# Fitting a minibinder to a strand edge on BolA

An exposed strand offers backbone hydrogen bonds, but a binder must also suit the side chains around it. On this bacterial BolA family transcriptional regulator, that means meeting greasy, polar and charged groups within one small patch.

Target sequence: MIRIPDLIDLVKAQIPDAEVNAMDKTGVSDHFIIHVVSKEFEGKNVMERHRLVQGCLNDAMKDGRIHAAEIKTDVPA

Starting minibinder, 73 residues: RIEKEVEGIRVELSYENGELIIYLARNGDPIFILTAKVERSELEEIVREAFYDVREFSEEAIDEVIRLFLENQ

Backbone model:
């Protein structure tokens, strides 16, 4: 199982400027709601943004550290 | 708002106040979950790309779900 700080570190490893807010939706560390805000999303459509964040998490999802991730992305104000 | 089972995948789509939610799950296991602010004109493209990324759907099933979703918008 993954802890919230470790999940945030996974995202920031590939998107260093990311502001990451994550929540354990189930309380048992298997389904997370993840909101990522980054300048890297400028000029990208929502699917391109989703794929960037998903890419940060792929290894953890494959090895079972993350079961499910609900991803929301935004550009900084 | 659409809630359907399509070719073994649970599909939930909603679009309210400019916010799109796509939820796809296999046997109770979420395999794709997206929440984003999008323009109404972008809905078909984004939903279609999500279905393609999952690679579990026939073209006919994708077209039907998208048609139903857009008609309810």
């Amino acid at each position: 199982m993954i802890r919230i700080p470790d999940l945030i570190d996974l995202v920031k490893a590939q998107i260093p400027d990311a502001e990451v807010n994550a929540m354990d939706k189930t309380g048992v560390s298997d389904h997370f709601i993840i909101h990522v805000v980054s300048k890297e999303f400028e000029g990208k459509n929502v699917m391109e943004r989703h794929r960037l964040v998903q890419g940060c998490l792929n290894d953890a999802m494959k090895d079972g550290r993350i079961h499910a991730a609900e991803i929301k992305t935004d550009v900084p104000a | 708002r659409i809630e359907k089972e399509v070719e073994g995948i649970r599909v939930e789509l909603s679009y309210e106040n400019g916010e799109l939610i796509i939820y796809l799950a296999r046997n109770g296991d979420p395999i794709f979950i997206l929440t984003a602010k999008v323009e109404r004109s972008e809905l078909e493209e984004i939903v279609r790309e999500a279905f393609y990324d999952v690679r579990e759907f026939s073209e006919e099933a994708i077209d039907e779900v998208i048609r139903l979703f857009l008609e309810n918008q």

Every structure and outcome here is computed by a predictive model, not measured.

At the start, the binder's fourth strand pairs with target Ile71, while its first helix meets target Val46, Met47 and Arg51. Each step alters the best design so far, and swaps carry forward only where stated. Residues belong to the binder unless marked as the target's.

## 1. Asn27 to Pro

Asn27 sits in a loop with no lasting target contact. Would ordering the Pro version give a better binder?

Prediction: No, an equivalent binder. Pro27 also stays clear of the target. Nearby contacts shift, with Asp29 leaving target His67 and Ile31 meeting it, perhaps an even trade.

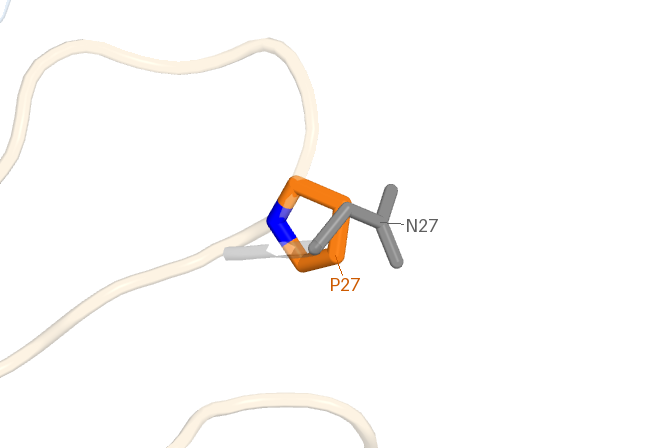
Asn27 to Pro, old binder overlaid on the new pose, with the old side chain gray, the new orange and no target residues (otherwise blue) near enough to draw. These views use one predicted model apiece and draw its polar contacts as dashes; the text counts only contacts that most of the models share.

## 2. Ile46 to Phe and Ala50 to Phe

In the first helix, Ile46 rests on target Val46 and Met47, and Ala50 grazes that methionine. Is this pair affinity-enhancing, affinity-reducing or affinity-neutral?

Prediction: Strongly affinity-reducing. The model finds no reliable pose. Two aromatic rings may be too bulky where the helices meet.

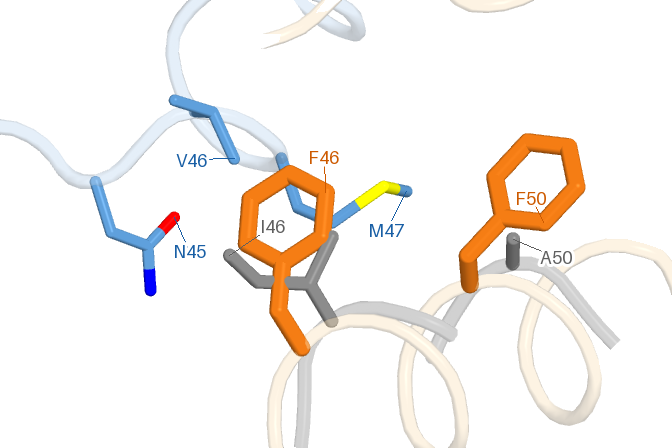
Ile46 to Phe and Ala50 to Phe, overlaid on the earlier pose beside target Asn45, Val46 and Met47.

## 3. Thr35 to Asp and Ala36 to Ile

On the fourth strand, Thr35 hydrogen-bonds to target Glu70, pairs with target Ile71 and touches target Lys72. Ala36 meets target Val46. What is the net effect of swapping both?

Prediction: A large net loss in binding. No dependable complex emerges. Aspartate may repel target Glu70, or isoleucine may crowd target Val46.

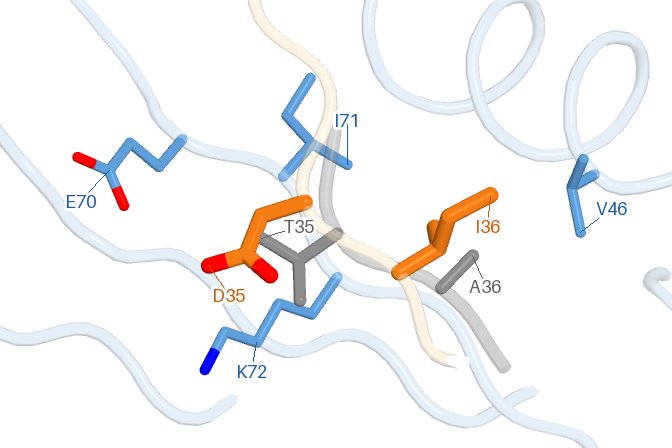
Thr35 to Asp and Ala36 to Ile, with target Val46, Glu70, Ile71 and Lys72.

## 4. Arg55 to Gly

Arg55 is a loop residue without a regular target partner. If it becomes Gly, which way would binding move?

Prediction: Probably nowhere. Glycine makes no steady contact either, suggesting that this side chain matters little to the interface.

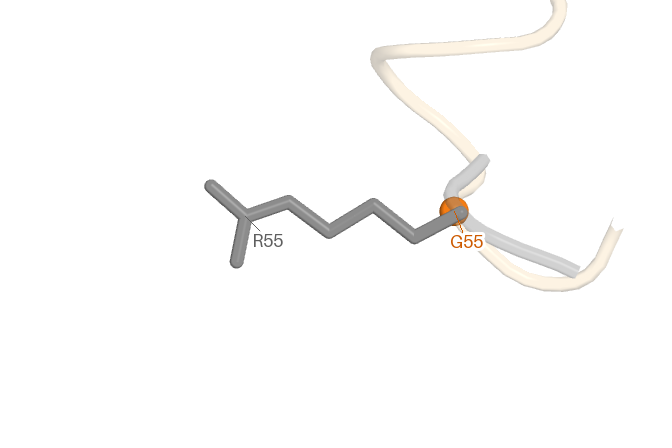
Arg55 to Gly, with no target residue close enough to show.

## 5. Ile21 to Tyr

Ile21, on the third strand, has no consistent contact with the target. Would Tyr make a better binder?

Prediction: Yes, a better binder, and the swap is kept. Tyr21 just brushes target Glu70, while Asp29 loses its hydrogen bond to target His67. The longer reach may help, but these contacts hardly explain the gain.

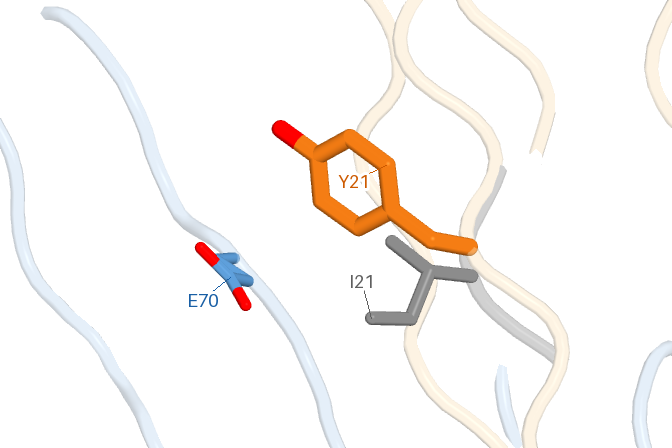
Ile21 to Tyr, beside target Glu70.

## 6. Ile33 to Thr and Thr35 to Ser

Both residues pair with the backbone of target Ile71. Ile33 also lies against target Ala69 and Glu70, and Thr35 hydrogen-bonds to that glutamate. How should these swaps be categorised?

Prediction: Affinity-reducing. Thr33 still touches target Glu70 and gains a backbone hydrogen bond to target His50, but loses target Ala69 and Ile71. Ser35 keeps only its backbone pairing. Smaller side chains probably support the strand less well.

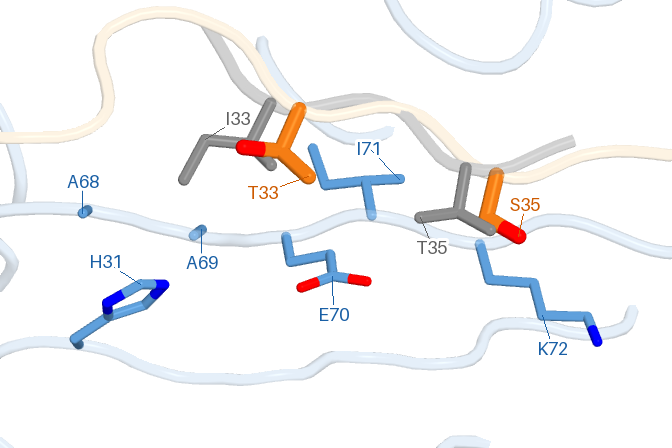
Ile33 to Thr and Thr35 to Ser, with target His31 and Ala68 through Lys72.

## 7. Ala50 to Leu

Ala50 only skims target Met47 from the helix. What is the net effect of Leu?

Prediction: A net loss in binding. Leu50 does settle against target Met47, so fuller contact is not enough. The space probably suits a small residue.

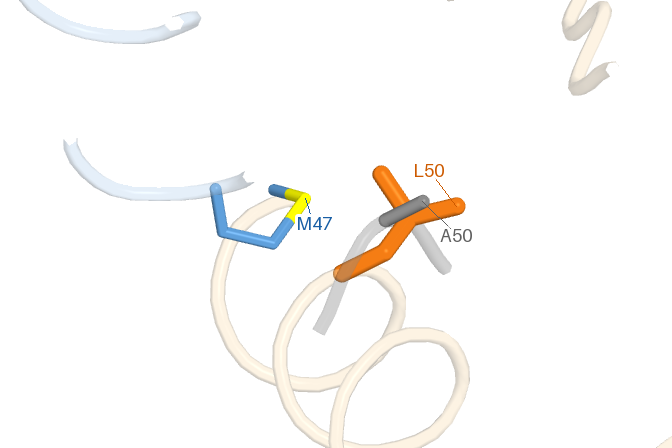
Ala50 to Leu, beside target Met47.

## 8. Phe32 to Tyr and Thr35 to Tyr

On the fourth strand, Phe32 leans on target Met47 and His50, while Thr35 bonds to target Glu70 and Ile71. Where would two tyrosines send binding?

Prediction: Sharply downward, most likely. The binder cannot be placed with confidence. A poorly accommodated hydroxyl at 32 or a bulky ring at 35 could be responsible.

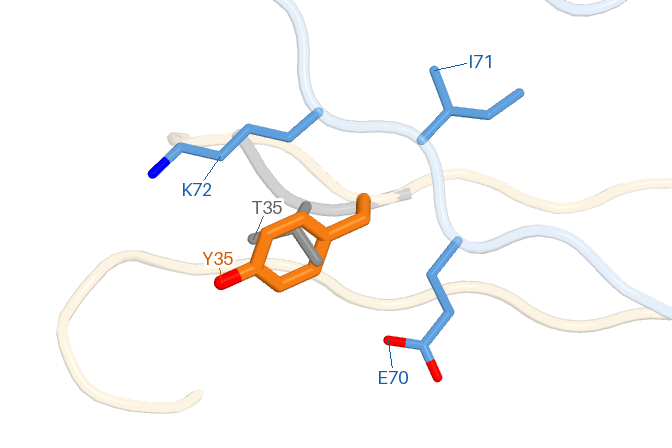
Thr35 to Tyr, with target Glu70, Ile71 and Lys72.

## 9. Tyr15 to Trp and Phe32 to Asn

Tyr15, on the second strand, has no stable target contact, and Phe32 covers target Met47 and His50. Would this pair give a better binder?

Prediction: Yes, a better binder, and both swaps carry forward. Asn32 hydrogen-bonds to target His50 and Gln54, while Trp15 stays off the interface. Backbone hydrogen bonds now link Ile31 to target Gln54 and Glu49 to target Arg51. Leu34 reaches target Met47, though Thr35 loses its bond to target Glu70. An amide plausibly suits this polar spot, but neither swap is tested alone.

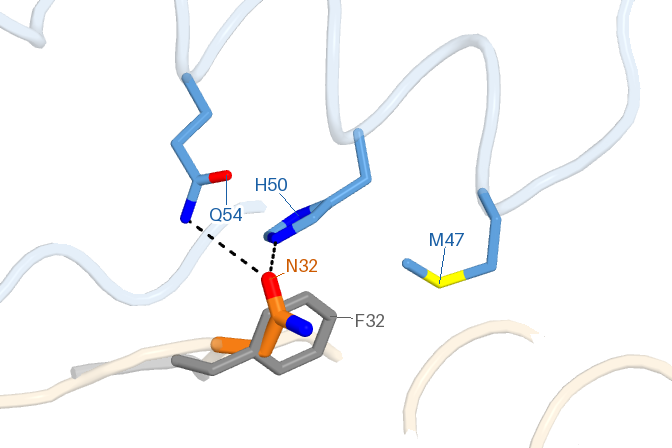
Phe32 to Asn, with target Met47, His50 and Gln54.

## 10. Ile31 to His and Glu49 to Val

Ile31, on the fourth strand, makes a backbone hydrogen bond to target Gln54. Helical Glu49 touches target Met47, hydrogen-bonds to target Asn45 and Arg51, and forms a salt bridge with that arginine. Which affinity category fits this pair?

Prediction: Strongly affinity-reducing. There is no trustworthy pose to inspect. Valine lacks glutamate's reach and polarity and is less comfortable in helices, though His31 may also contribute.

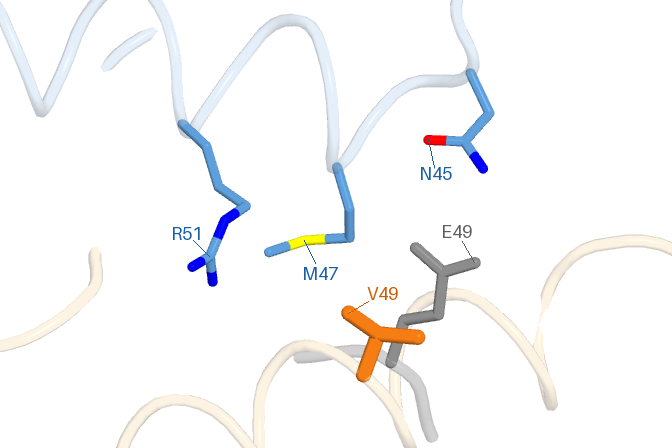
Glu49 to Val, with target Asn45, Met47 and Arg51.

## 11. Ala36 to Met and Ile46 to Met

Ala36 on the strand and Ile46 on the helix both touch target Val46. What is the net effect of two methionines?

Prediction: A large net loss in binding. The model settles on no convincing arrangement, possibly because two long side chains overfill the space around that valine.

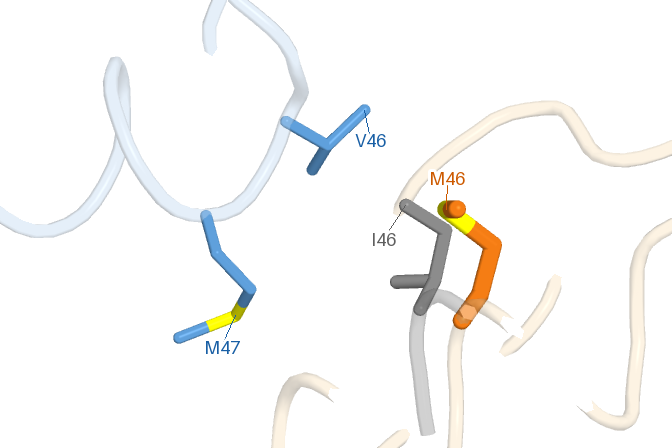
Ile46 to Met, with target Val46 and Met47.

## 12. Ile31 to Val and Ser41 to Glu

Ile31 bonds through its backbone to target Gln54, while Ser41, in the first helix, has no steady target partner. Which way would these swaps move binding?

Prediction: Downward, most likely. Val31 keeps the bond and Glu41 gains no contact. Glu49 loses its backbone hydrogen bond with target Arg51, but the link to either swap is unclear.

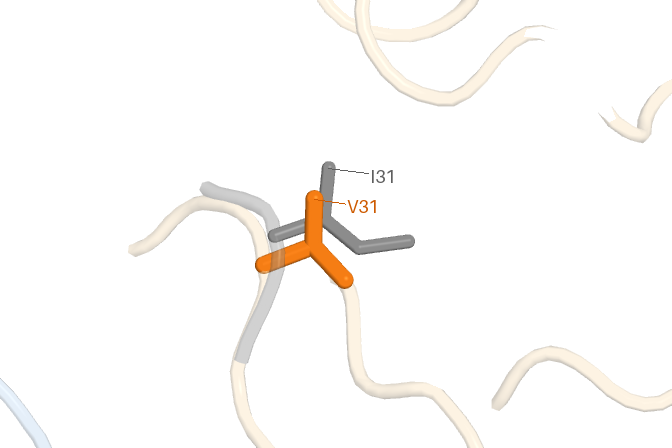
Ile31 to Val, with no target residue near enough to draw.

## 13. Asn32 to Phe and Ile33 to Asn

Asn32 hydrogen-bonds to target His50 and Gln54. Ile33 lies on target Ala69 and Glu70 and pairs with target Ile71. Would ordering this variant give a better binder?

Prediction: No, a far worse binder. Phe32 returns to target Met47 and His50 without those hydrogen bonds, and Asn33 loses target Ala69. Ile31 releases target Gln54, Leu34 leaves target Met47 and Pro30 leaves target His67, although Thr35 regains its bond to target Glu70. The order of polar and greasy side chains along the strand seems to matter.

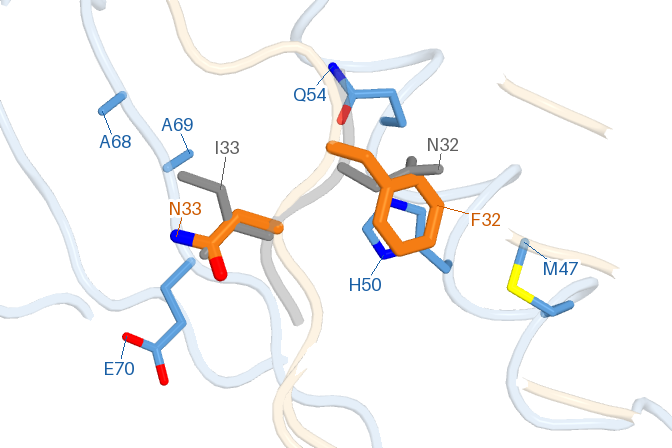
Asn32 to Phe and Ile33 to Asn, with target Met47, His50, Gln54 and Ala68 through Glu70.

## 14. Ile31 to Arg and Glu49 to Ile

Ile31 bonds to target Gln54, and Glu49 engages target Asn45, Met47 and Arg51. Do these swaps enhance affinity, reduce it or leave it alone?

Prediction: They reduce it greatly. Arg31 holds no lasting contact, and Ile49 keeps only target Met47. The lost polar links probably outweigh new contacts from Leu34 to target Val46 and Thr35 to target Glu70.

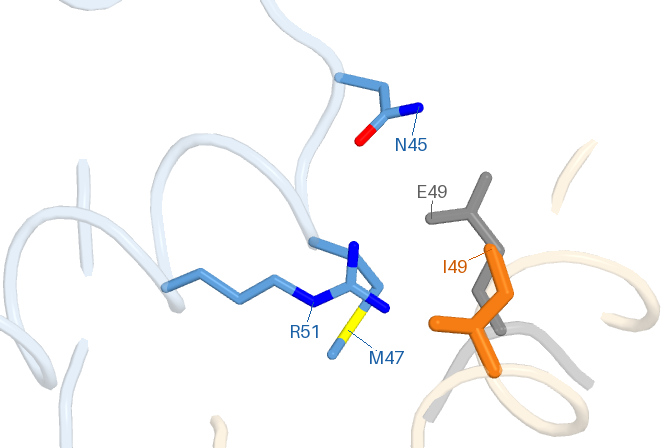
Glu49 to Ile, with target Asn45, Met47 and Arg51.

## 15. Pro30 to Gln and Glu49 to Gln

Pro30, early in the fourth strand, rests on target His67 and Ala68. Glu49's contacts include the salt bridge to target Arg51. What is the net effect of two glutamines?

Prediction: A net gain in binding, and both are kept. Gln30 lies against target Met61 and Ala69 and hydrogen-bonds to the backbone of that alanine, which Ile33 no longer touches. Gln49 loses the salt bridge but retains its other contacts. The new hydrogen bond may help, though the swaps are not separated here.

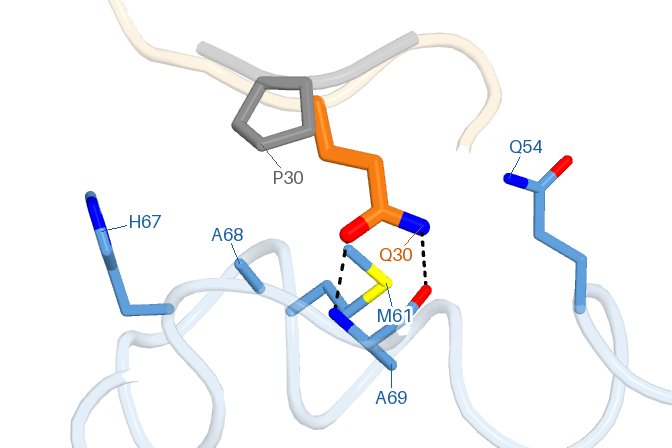
Pro30 to Gln, with target Gln54, Met61, His67, Ala68 and Ala69.

## 16. Gln30 to Pro and Asp53 to Glu

Gln30 engages target Met61 and Ala69, while helical Asp53 forms a salt bridge with target Arg51. Where would binding go with both swapped?

Prediction: Far downward, most likely. Pro30 returns to target His67 and Ala68, and Glu53 keeps the bridge. Packing shifts around target Val46 and Met47, and Gln49 loses its hydrogen bonds to target Asn45 and Arg51. Proline cannot replace glutamine's hydrogen bond, and the longer acid may nudge the helix.

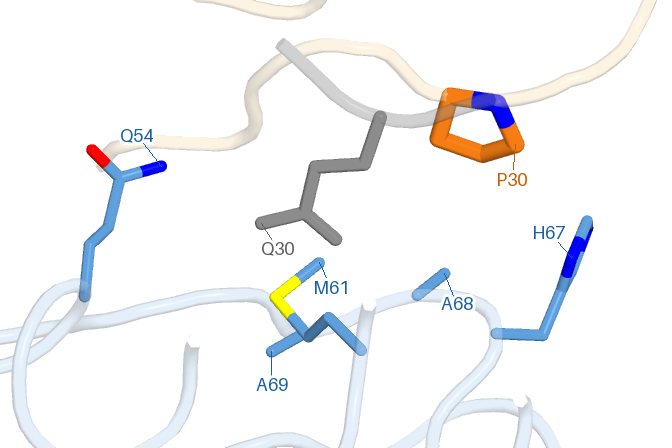
Gln30 to Pro, with target Gln54, Met61, His67, Ala68 and Ala69.

## 17. Leu34 to Phe and Ala50 to Thr

Leu34 on the strand touches target Met47 and His50, and Ala50 meets the same methionine from the helix. Would this pair make a better binder?

Prediction: No, a far worse binder. Its placement becomes uncertain. Both swaps add bulk near target Met47, so crowding is a plausible cause.

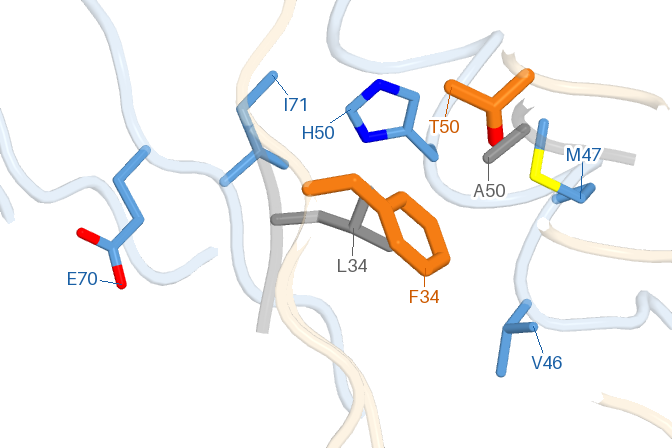
Leu34 to Phe and Ala50 to Thr, with target Val46, Met47, His50, Glu70 and Ile71.

## 18. Thr35 to Trp and Ala50 to Met

Thr35 rests on target Glu70 and pairs with target Ile71, while Ala50 touches target Met47. How should this variant be classed?

Prediction: Strongly affinity-reducing. No credible pose appears. Tryptophan may disturb the strand pairing, and methionine may not fit at position 50.

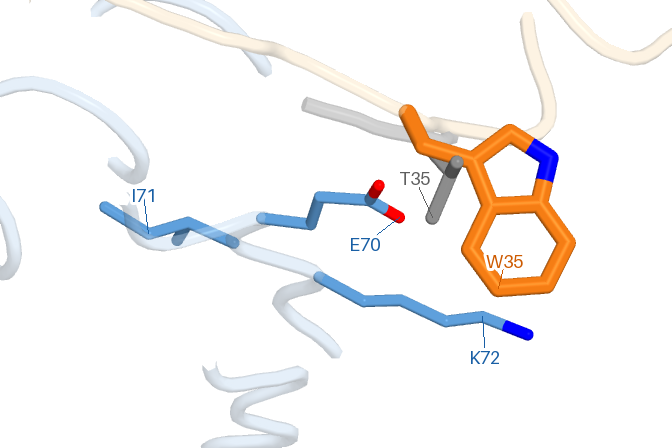
Thr35 to Trp, with target Glu70, Ile71 and Lys72.

## 19. Arg1 to Gly and Gln49 to Glu

Arg1, at the chain's tip, has no persistent target contact. Gln49 touches target Met47 and hydrogen-bonds to target Asn45 and Arg51. What is the net effect of swapping both?

Prediction: A net gain in binding, and both are kept. Glu49 gives up target Asn45 but adds packing and a salt bridge with target Arg51. Charge pairing is a likely reason, although Gly1, still without a contact, could contribute.

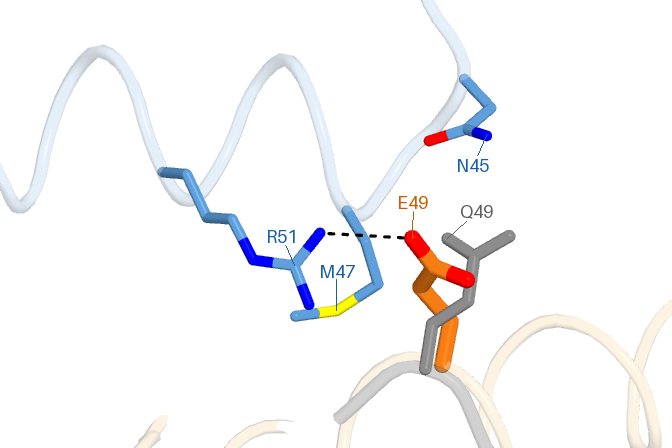
Gln49 to Glu, with target Asn45, Met47 and Arg51.

## What this target wants

The overall best design comes from step 19: GIEKEVEGIRVELSWENGELYIYLARNGDQINILTAKVERSELEEIVREAFYDVREFSEEAIDEVIRLFLENQ

It carries Arg1 to Gly, Tyr15 to Trp, Ile21 to Tyr, Pro30 to Gln and Phe32 to Asn. It is predicted to bind far better than the start, with a confidently modelled interface.

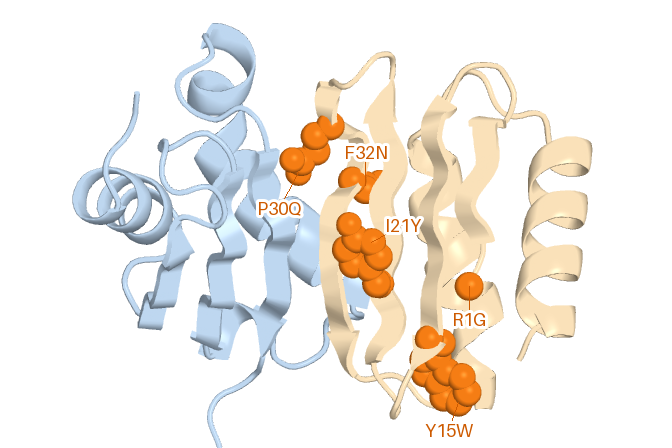
The final complex, with the target pale blue, the binder pale orange and side chains that differ from the start as orange spheres.

The predictions favor a strand paired with target Ile71 through Ile33 and Thr35, whose branched side chains lie against target Glu70. Alongside, Tyr21 touches that glutamate and Glu19 forms a salt bridge with target Lys72. Earlier in the pairing strand, the favored designs carry amides: Gln30 for target Gln54, Met61 and the Ala69 backbone, and Asn32 for target His50 and Gln54.

Around target Val46 and Met47, the predictions favor modest nonpolar side chains, namely Leu34, Ala36, Ile46 and Ala50. The acids Glu49 and Asp53 meet target Arg51, with glutamine also workable at 49.

They argue against enlarging Ala50 and, on the evidence of paired swaps only, against bulkier or longer residues at 34, 35, 36 and 46, small polar residues at 33, an acid at 35 and branched greasy residues at 49.